User: The target is an ABM domain-containing protein from Alphaproteobacteria: MQQDAVIEWAPFRTKPGVTAEAVIAAADEVQKDFLAHQPGFVSRELLRGGDGEWTDLVVWESRAAVDAAMQKVADDPVCGRYFSLMDMGEHRTAAYSCLGG
The starting minibinder is: SLTTEELIEKAKEFLKDEPDKEKKEKVIADAKKAVKKSGAKEVTEKVLKEVADVFMNEYGLAGKVQFYQAIKPLLAQ

Backbone model:
Amino acid sequence: MQQDAVIEWAPFRTKPGVTAEAVIAAADEVQKDFLAHQPGFVSRELLRGGDGEWTDLVVWESRAAVDAAMQKVADDPVCGRYFSLMDMGEHRTAAYSCLGG
Amino acid sequence: SLTTEELIEKAKEFLKDEPDKEKKEKVIADAKKAVKKSGAKEVTEKVLKEVADVFMNEYGLAGKVQFYQAIKPLLAQ
Repeated sequence: MQQDAVIEWAPFRTKPGVTAEAVIAAADEVQKDFLAHQPGFVSRELLRGGDGEWTDLVVWESRAAVDAAMQKVADDPVCGRYFSLMDMGEHRTAAYSCLGG
Repeated sequence: SLTTEELIEKAKEFLKDEPDKEKKEKVIADAKKAVKKSGAKEVTEKVLKEVADVFMNEYGLAGKVQFYQAIKPLLAQ
């Protein structure tokens, strides 16, 4: 069965007092120590908007790949430290199938 | 160890600064439903993950992860 690539789109805002440097450092650790090891991980862009807005844009080979990775996130201490920087009331996640190709 | 009754109290404490009272009440009600559905009196890692999943609807993955990681160390005590 052929599977479409999946784009994970996760905008967030940080808690008061969290610096951009802290976000960038924690996101880098997540990429090196978690995402890079996940089956089906393709790429990640950390995007910065205005006024403390950020977005993780992550490309996965399949829906199964992103689902499997999501099941591990809560137990991973590097991911935990990254998510602890976020205002949870301002964090969303969505996953979109890439149609075509 | 942690009882499922204590887990609900921890969820209330976790949300103590939530200004949206209806949002807080919905999450707590859903957490109580998840505890009842589990049939457990003691919190296991599985039960904790099931209750933390309740946070996804109102607080996304960050809410789930923050709650799970706040509580998981208490299971080892």
Where do they meet?

Reply: All structures and outcomes here are computed, not measured. The binder mainly uses its fourth helix. Its Leu61, Ala62 and Val65 lie on a largely hydrophobic patch formed by target Met70, Ala74, Phe83, Met86 and His91. Binder Gln66 and Gln69 hydrogen-bond to the target's backbone, while binder Phe14 and Tyr59 touch target Met88. Target Asp75 pairs with binder Lys49, Tyr68 and Lys72, and lies near the like charge of binder Glu45.

User: Give the binder aspartate in place of Glu45, asparagine in place of Gln66 and methionine in place of Gln69. Which binds more tightly, this variant or the start?

Reply: The start, by a wide predicted margin; the variant has no reliable pose. Asparagine may be too short for Gln66's hydrogen bonds to the backbone of target Phe83 and Met86, and methionine cannot replace Gln69's to target Ala74 and Asp76. The mutations' separate effects are unknown.

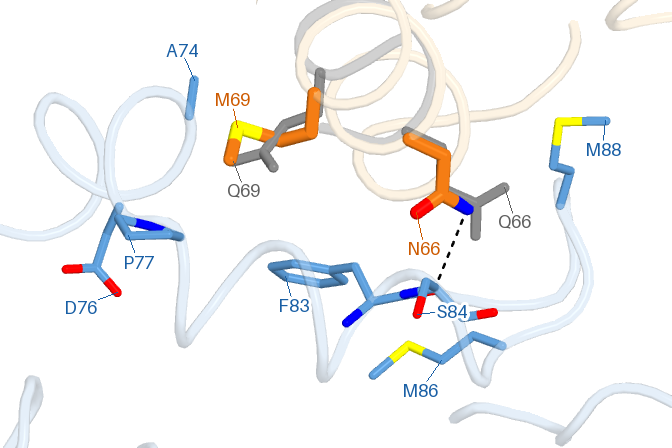
Asparagine at 66 and methionine at 69 near target Ala74, Asp76, Phe83 and Met86, with old side chains gray, new ones orange and target residues blue. In every panel, a dashed line is a polar contact in that particular model; the discussion ignores those that don't recur across predictions.

User: Is tyrosine in place of Phe14, with valine in place of Tyr68, bad news for binding?

Reply: No, the prediction is neutral, so the start remains the current lead. Tyr14 still touches target Met88. Val68 keeps target Ala74 but loses the hydrogen bond to target Asp75, while binder Lys64 and Val65 gain contacts. That bond seems dispensable, or its loss is offset.

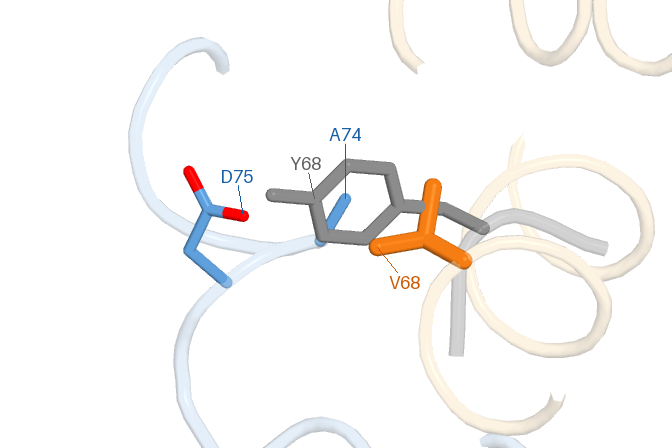
Valine at 68 with target Ala74 and Asp75.

User: Does lysine in place of Ala29, with methionine in place of Leu61, improve or spoil binding?

Reply: Neither, in the prediction, and neither mutation is kept. Position 29, in the second helix, has no lasting target contact with either residue. Methionine, hydrophobic and similar in size to leucine, meets the same target Met70, Phe83 and His91.

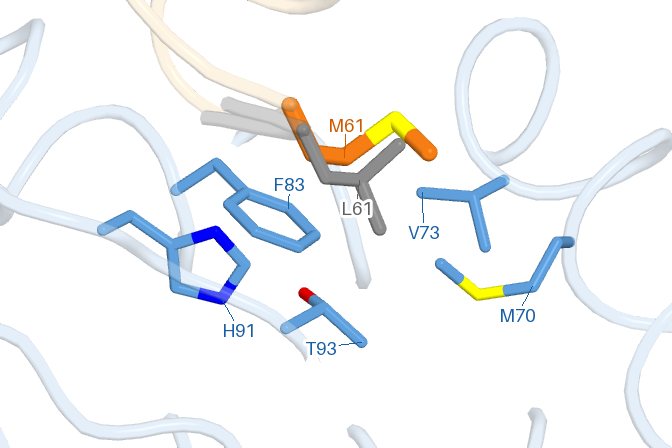
Methionine at 61 among target Met70, Phe83 and His91.

User: Is a variant with glutamate in place of Leu15 and alanine in place of Gln69 worse than the current lead?

Reply: Yes, it is predicted to be far worse, with no dependable pose. Alanine cannot make Gln69's backbone hydrogen bonds and offers little to target Gly80. Leu15 only grazes target Met88, but a charge there might disturb the binder's fold.

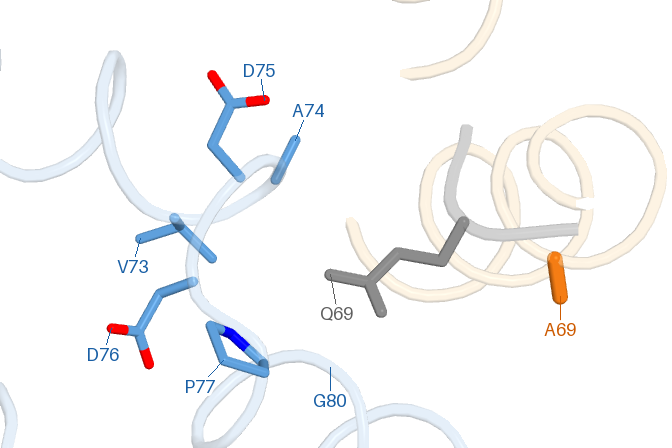
Alanine at 69, overlaid on the earlier pose, near target Ala74, Asp76 and Gly80.

User: Would serine in place of Gly60, lysine in place of Tyr68 and phenylalanine in place of Gln69 be preferred?

Reply: Yes, this variant is predicted to bind better and becomes the current lead. Gly60, in the loop before the fourth helix, only brushed target His91; serine rests against it and hydrogen-bonds to the backbone of target Met88. Lys68 turns a hydrogen bond with target Asp75 into a salt bridge, although binder Lys49 and Glu45 lose their contacts there. Phe69 trades backbone hydrogen bonds for contact with target Pro77 and Gly80, whose lack of a side chain may leave room for a ring. No single mutation can take the credit.

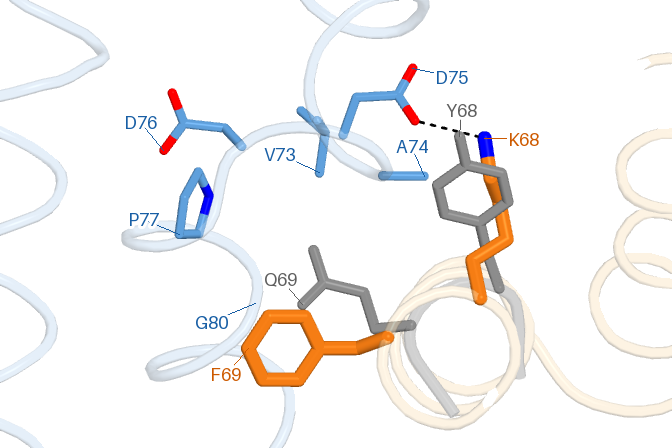
Phenylalanine at 69 and lysine at 68 with target Asp75, Pro77 and Gly80.

User: With phenylalanine in place of Leu61 and tyrosine in place of Phe69, which binds more tightly, the variant or the current lead?

Reply: The variant, according to the prediction, so it takes over with all its mutations. Phe61 keeps leucine's partners and adds target Val73, plausibly filling the hydrophobic patch more fully. Tyr69 keeps target Pro77 and Gly80 and also reaches Arg81. Nearby, binder Gln66 gains contact with target Phe83, while binder Ala62 loses target Met86 and Met88. Either ring, or both, could explain the gain.

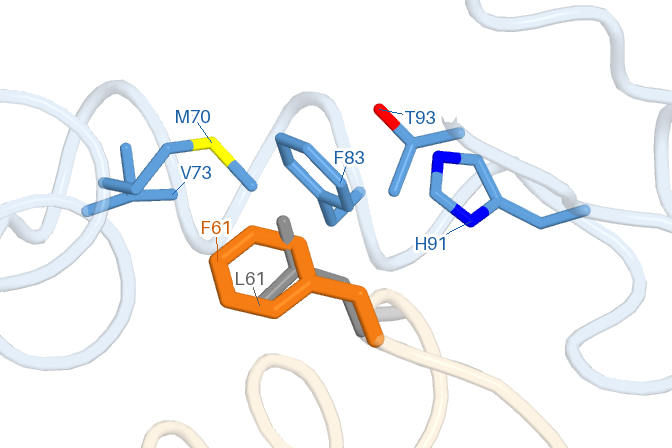
Phenylalanine at 61 among target Met70, Val73, Phe83 and His91.

User: Is methionine in place of Tyr59, with leucine in place of Ser60, bad for binding?

Reply: Yes, predicted binding suffers badly, and the pose is uncertain. Tyr59's ring lay against target Met88, and Ser60 hydrogen-bonded to that residue's backbone. Leucine has no hydroxyl and may crowd the loop, so both holds on Met88 could be weakened.

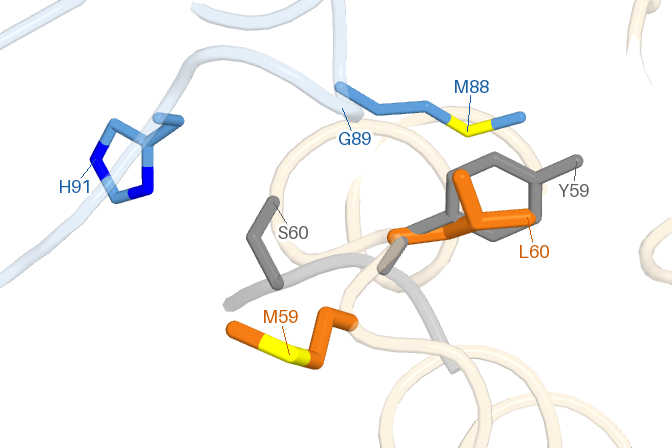
Leucine at 60 and methionine at 59, overlaid on the earlier pose, near target Met88 and His91.

User: Does leucine in place of Ala62, with phenylalanine in place of Tyr69, help or harm?

Reply: It is expected to harm binding greatly, and no convincing pose emerges. Phe69 served in an earlier lead, so suspicion falls on Leu62. Alanine sits against target Phe83 and His91, with its backbone hydrogen-bonded to the histidine, and a larger side chain probably won't fit.

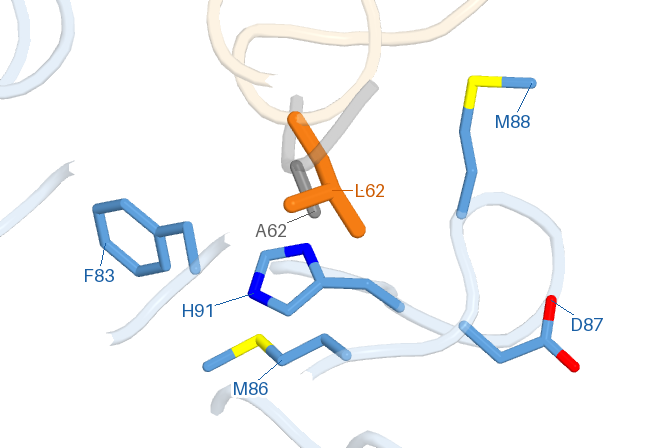
Leucine at 62 near target Phe83, Met86 and His91.

User: Is glycine in place of Phe55, with leucine in place of Gln66, worse than the current lead?

Reply: Yes, much worse in the prediction, without a trustworthy pose. Leucine lacks the amide that Gln66 offers the backbone of target Phe83 and Met86. Phe55 has no regular target contact, but replacing it with glycine could loosen the binder's third helix.

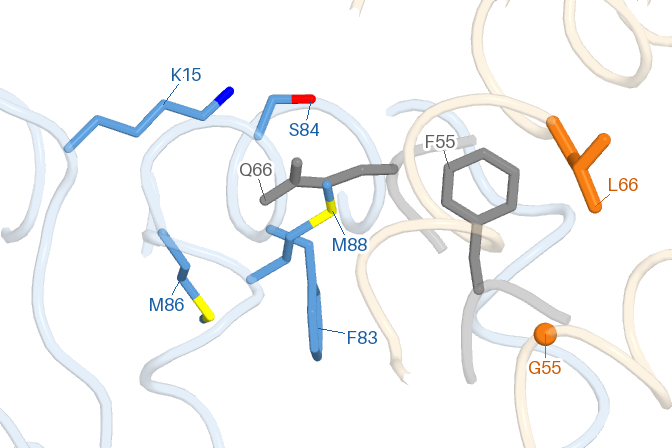
Leucine at 66 and glycine at 55, overlaid on the earlier pose, with target Phe83, Ser84 and Met86.

User: Would aspartate in place of Gln66 and arginine in place of Tyr69 be preferred?

Reply: No, the current lead is predicted to bind far better. Asp66 forms a salt bridge with target Lys15 but gives up glutamine's backbone hydrogen bonds. Arg69 hydrogen-bonds to target Ser84, leaving the surface tyrosine covered. Binder Ser60 also loses its hydrogen bond, and binder Val65 its contact with target Ala74. The new polar pairs apparently cannot repay those losses.

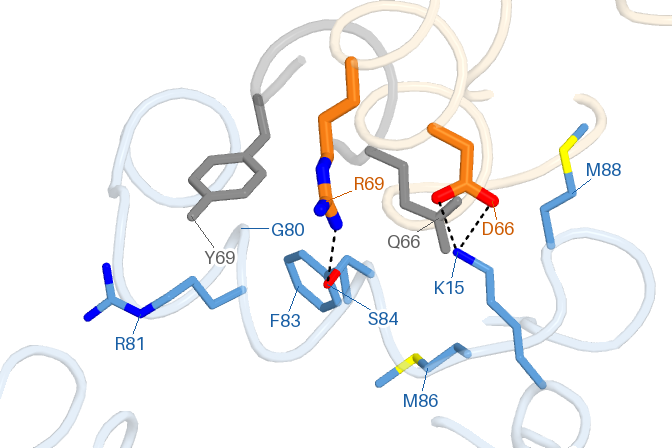
Aspartate at 66 and arginine at 69 with target Lys15, Phe83 and Ser84.

User: Compare tryptophan in place of Phe14, plus isoleucine in place of Phe61, with the current lead. Which binds more tightly?

Reply: The current lead, by a large computed margin; the variant cannot be placed with confidence. Isoleucine branches near the backbone and may fit poorly where Phe61 spanned target Met70, Val73, Phe83 and His91. Tryptophan could also be too bulky beside target Met88.

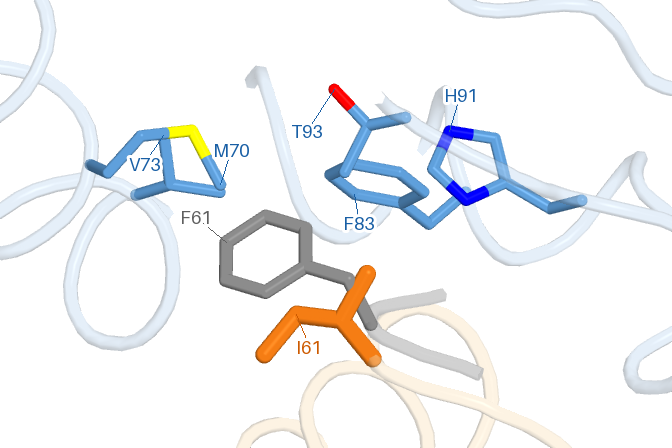
Isoleucine at 61 among target Met70, Val73, Phe83 and His91.

User: Is aspartate in place of Ser60, with leucine in place of Phe61, bad news?

Reply: Yes, predicted binding falls sharply. Asp60 leaves target Met88 and His91 for Arg92 and the backbone of Thr93. Leu61 retains only target Phe83. Leucine reached more of the patch in earlier leads, which suggests that aspartate shifts the loop and its neighbour.

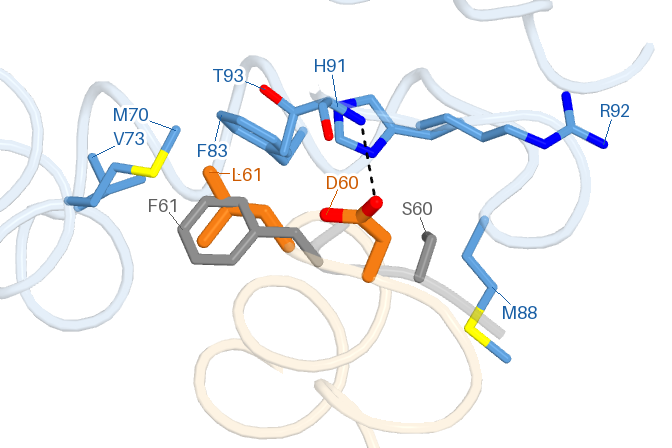
Leucine at 61 and aspartate at 60 with target Phe83, Arg92 and Thr93.

User: Do histidine in place of Phe61, asparagine in place of Ala62 and tryptophan in place of Gln66 improve or spoil binding?

Reply: They are predicted to spoil it severely, leaving no reliable pose. All three positions faced target Phe83. Histidine brings polarity to a hydrophobic patch, asparagine enlarges a close-fitting residue, and tryptophan is unlikely to reproduce glutamine's backbone hydrogen bonds. Any of these might be enough.

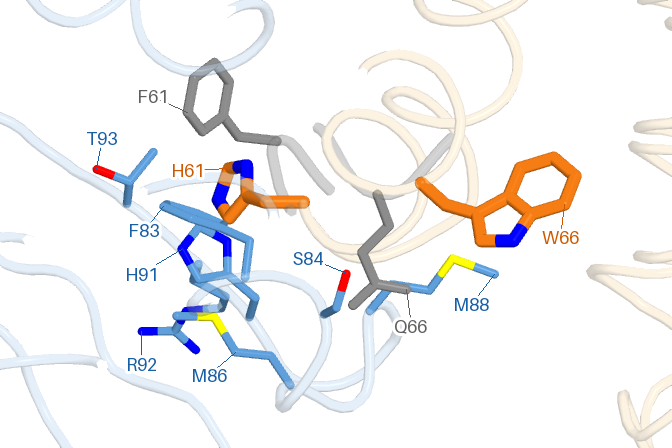
Histidine at 61 and tryptophan at 66, overlaid on the earlier pose, near target Phe83, Met86 and His91.

User: Is methionine in place of Tyr59, with histidine in place of Phe61, worse than the current lead?

Reply: Yes, far worse as modelled, and its placement is uncertain. It removes the ring against target Met88 and puts a polar one beside target Met70 and Val73. Each mutation has appeared in another poor variant, but never alone, so the blame stays unassigned.

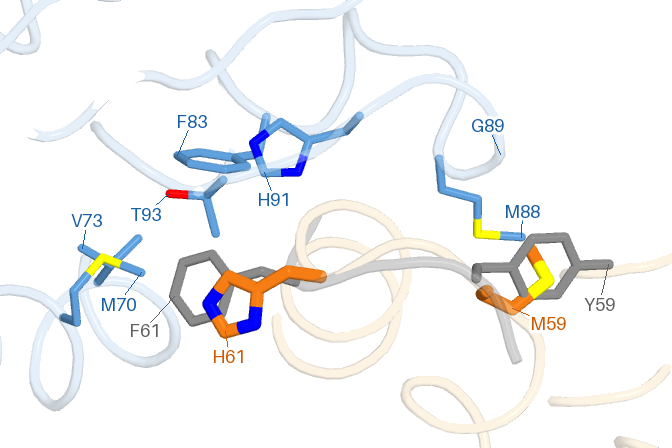
Histidine at 61 and methionine at 59, overlaid on the earlier pose, near target Met70, Val73 and Met88.

User: Would glutamine in place of both Phe55 and Tyr59, with leucine in place of Tyr69, be preferred?

Reply: No, the prediction strongly favors the current lead and gives no firm pose for the variant. Three aromatic rings disappear: one that may support the binder's fold, one against target Met88, and one across target Pro77, Gly80 and Arg81. Leucine may cover that last surface less well.

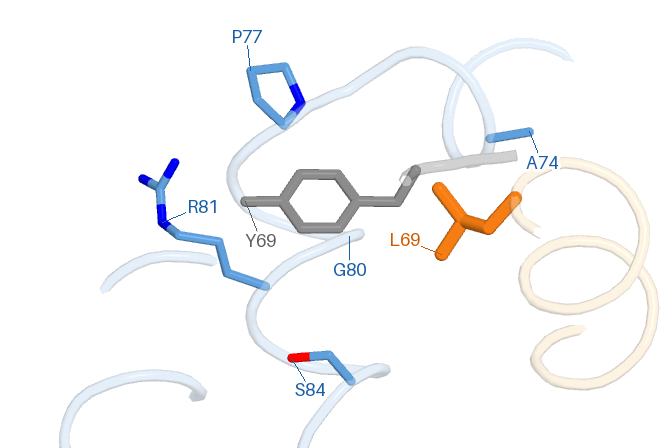
Leucine at 69 near target Pro77, Gly80 and Arg81.

User: With glycine in place of Ser60 and proline in place of Phe61, does the variant or the current lead bind more tightly?

Reply: The current lead is expected to, by far; the variant lacks a credible pose. Glycine drops the hydroxyl near target Met88, but the start managed with it. Proline is the likelier problem, since it constrains the backbone and cannot reach across the patch from target Met70 to His91.

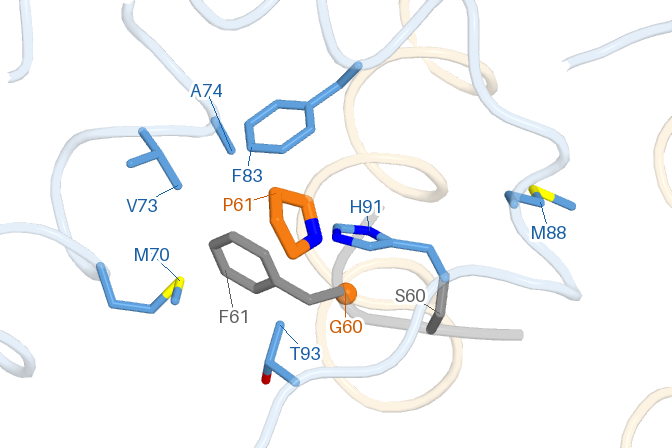
Proline at 61 and glycine at 60 near target Met70, Phe83, Met88 and His91.

User: Is valine in place of Met56, with lysine in place of Tyr69, bad for binding?

Reply: Yes, the predicted loss is large. Neither residue at 56 keeps contact with the target, though valine could affect the fold. Lys69, like arginine, hydrogen-bonds to target Ser84 and abandons Pro77, Gly80 and Arg81, perhaps repelled by the last. Binder Ser60 again loses its hydrogen bond, and binder Ala62 and Gln66 no longer rest against target Phe83.

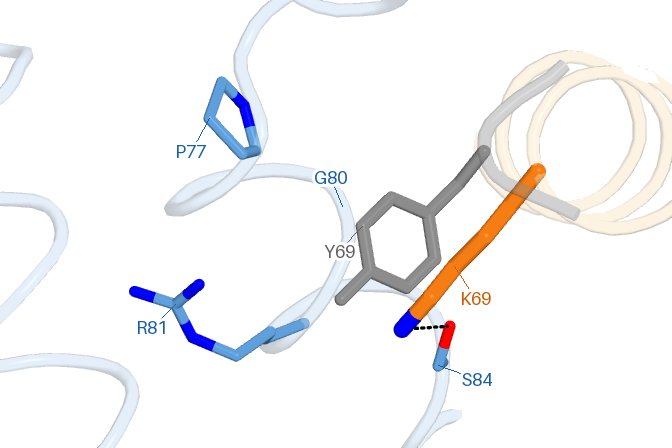
Lysine at 69 with target Pro77, Gly80, Arg81 and Ser84.

User: Does isoleucine in place of Val65, with aspartate in place of Gln66, improve or spoil binding?

Reply: It spoils predicted binding considerably, and no dependable pose remains. Isoleucine may crowd valine's spot between target Ala74 and Phe83. Aspartate is shorter than glutamine and cannot donate hydrogen bonds to backbone carbonyls.

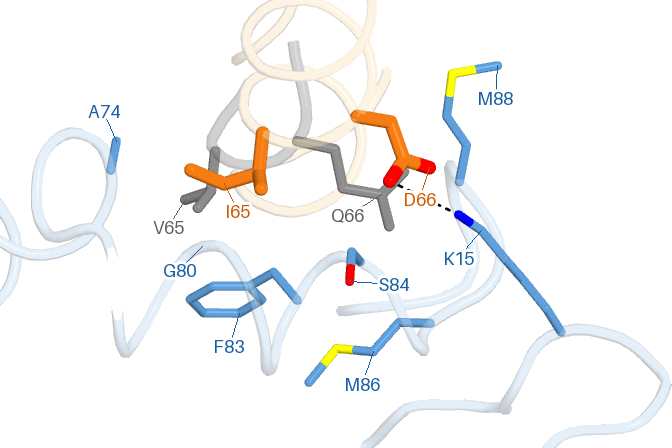
Isoleucine at 65 and aspartate at 66 near target Ala74, Phe83 and Met86.

User: Which design is best overall, and what does this target want?

Reply: The best carries Ser60, Phe61, Lys68 and Tyr69. It has a confidently modelled interface and is predicted to bind far better than the start: SLTTEELIEKAKEFLKDEPDKEKKEKVIADAKKAVKKSGAKEVTEKVLKEVADVFMNEYSFAGKVQFKYAIKPLLAQ

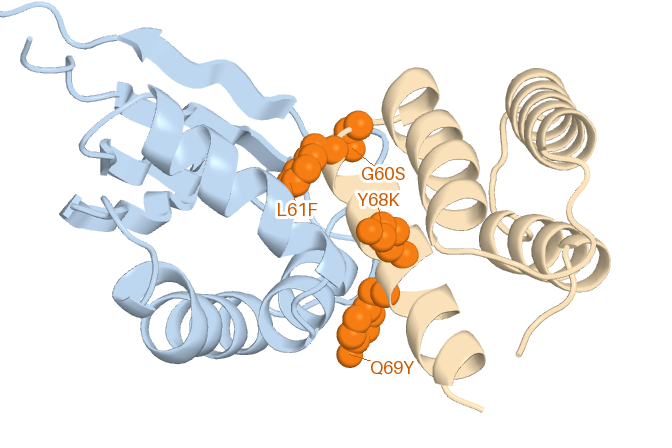
The final complex, with the target pale blue, the binder pale orange and side chains that differ from the start as orange spheres.

The predictions favor a hydrophobic residue at binder position 61, with phenylalanine covering target Met70, Val73, Phe83 and His91, backed by compact Ala62 and Val65. They favor glutamine at 66 and serine at 60 for hydrogen bonds to the target's backbone, and an aromatic ring at 69 over target Pro77 and Gly80. Rings at binder 14 and 59 meet target Met88, while lysines at 68 and 72 complement target Asp75, though 68 appears more tolerant.

Because the mutations come in groups, the warnings are inferences. The predictions argue against replacing the binder's Gln66, enlarging 62 or 65, stripping the rings from 55 or 59, or putting leucine or aspartate at 60, histidine or proline at 61, or a positive charge at 69.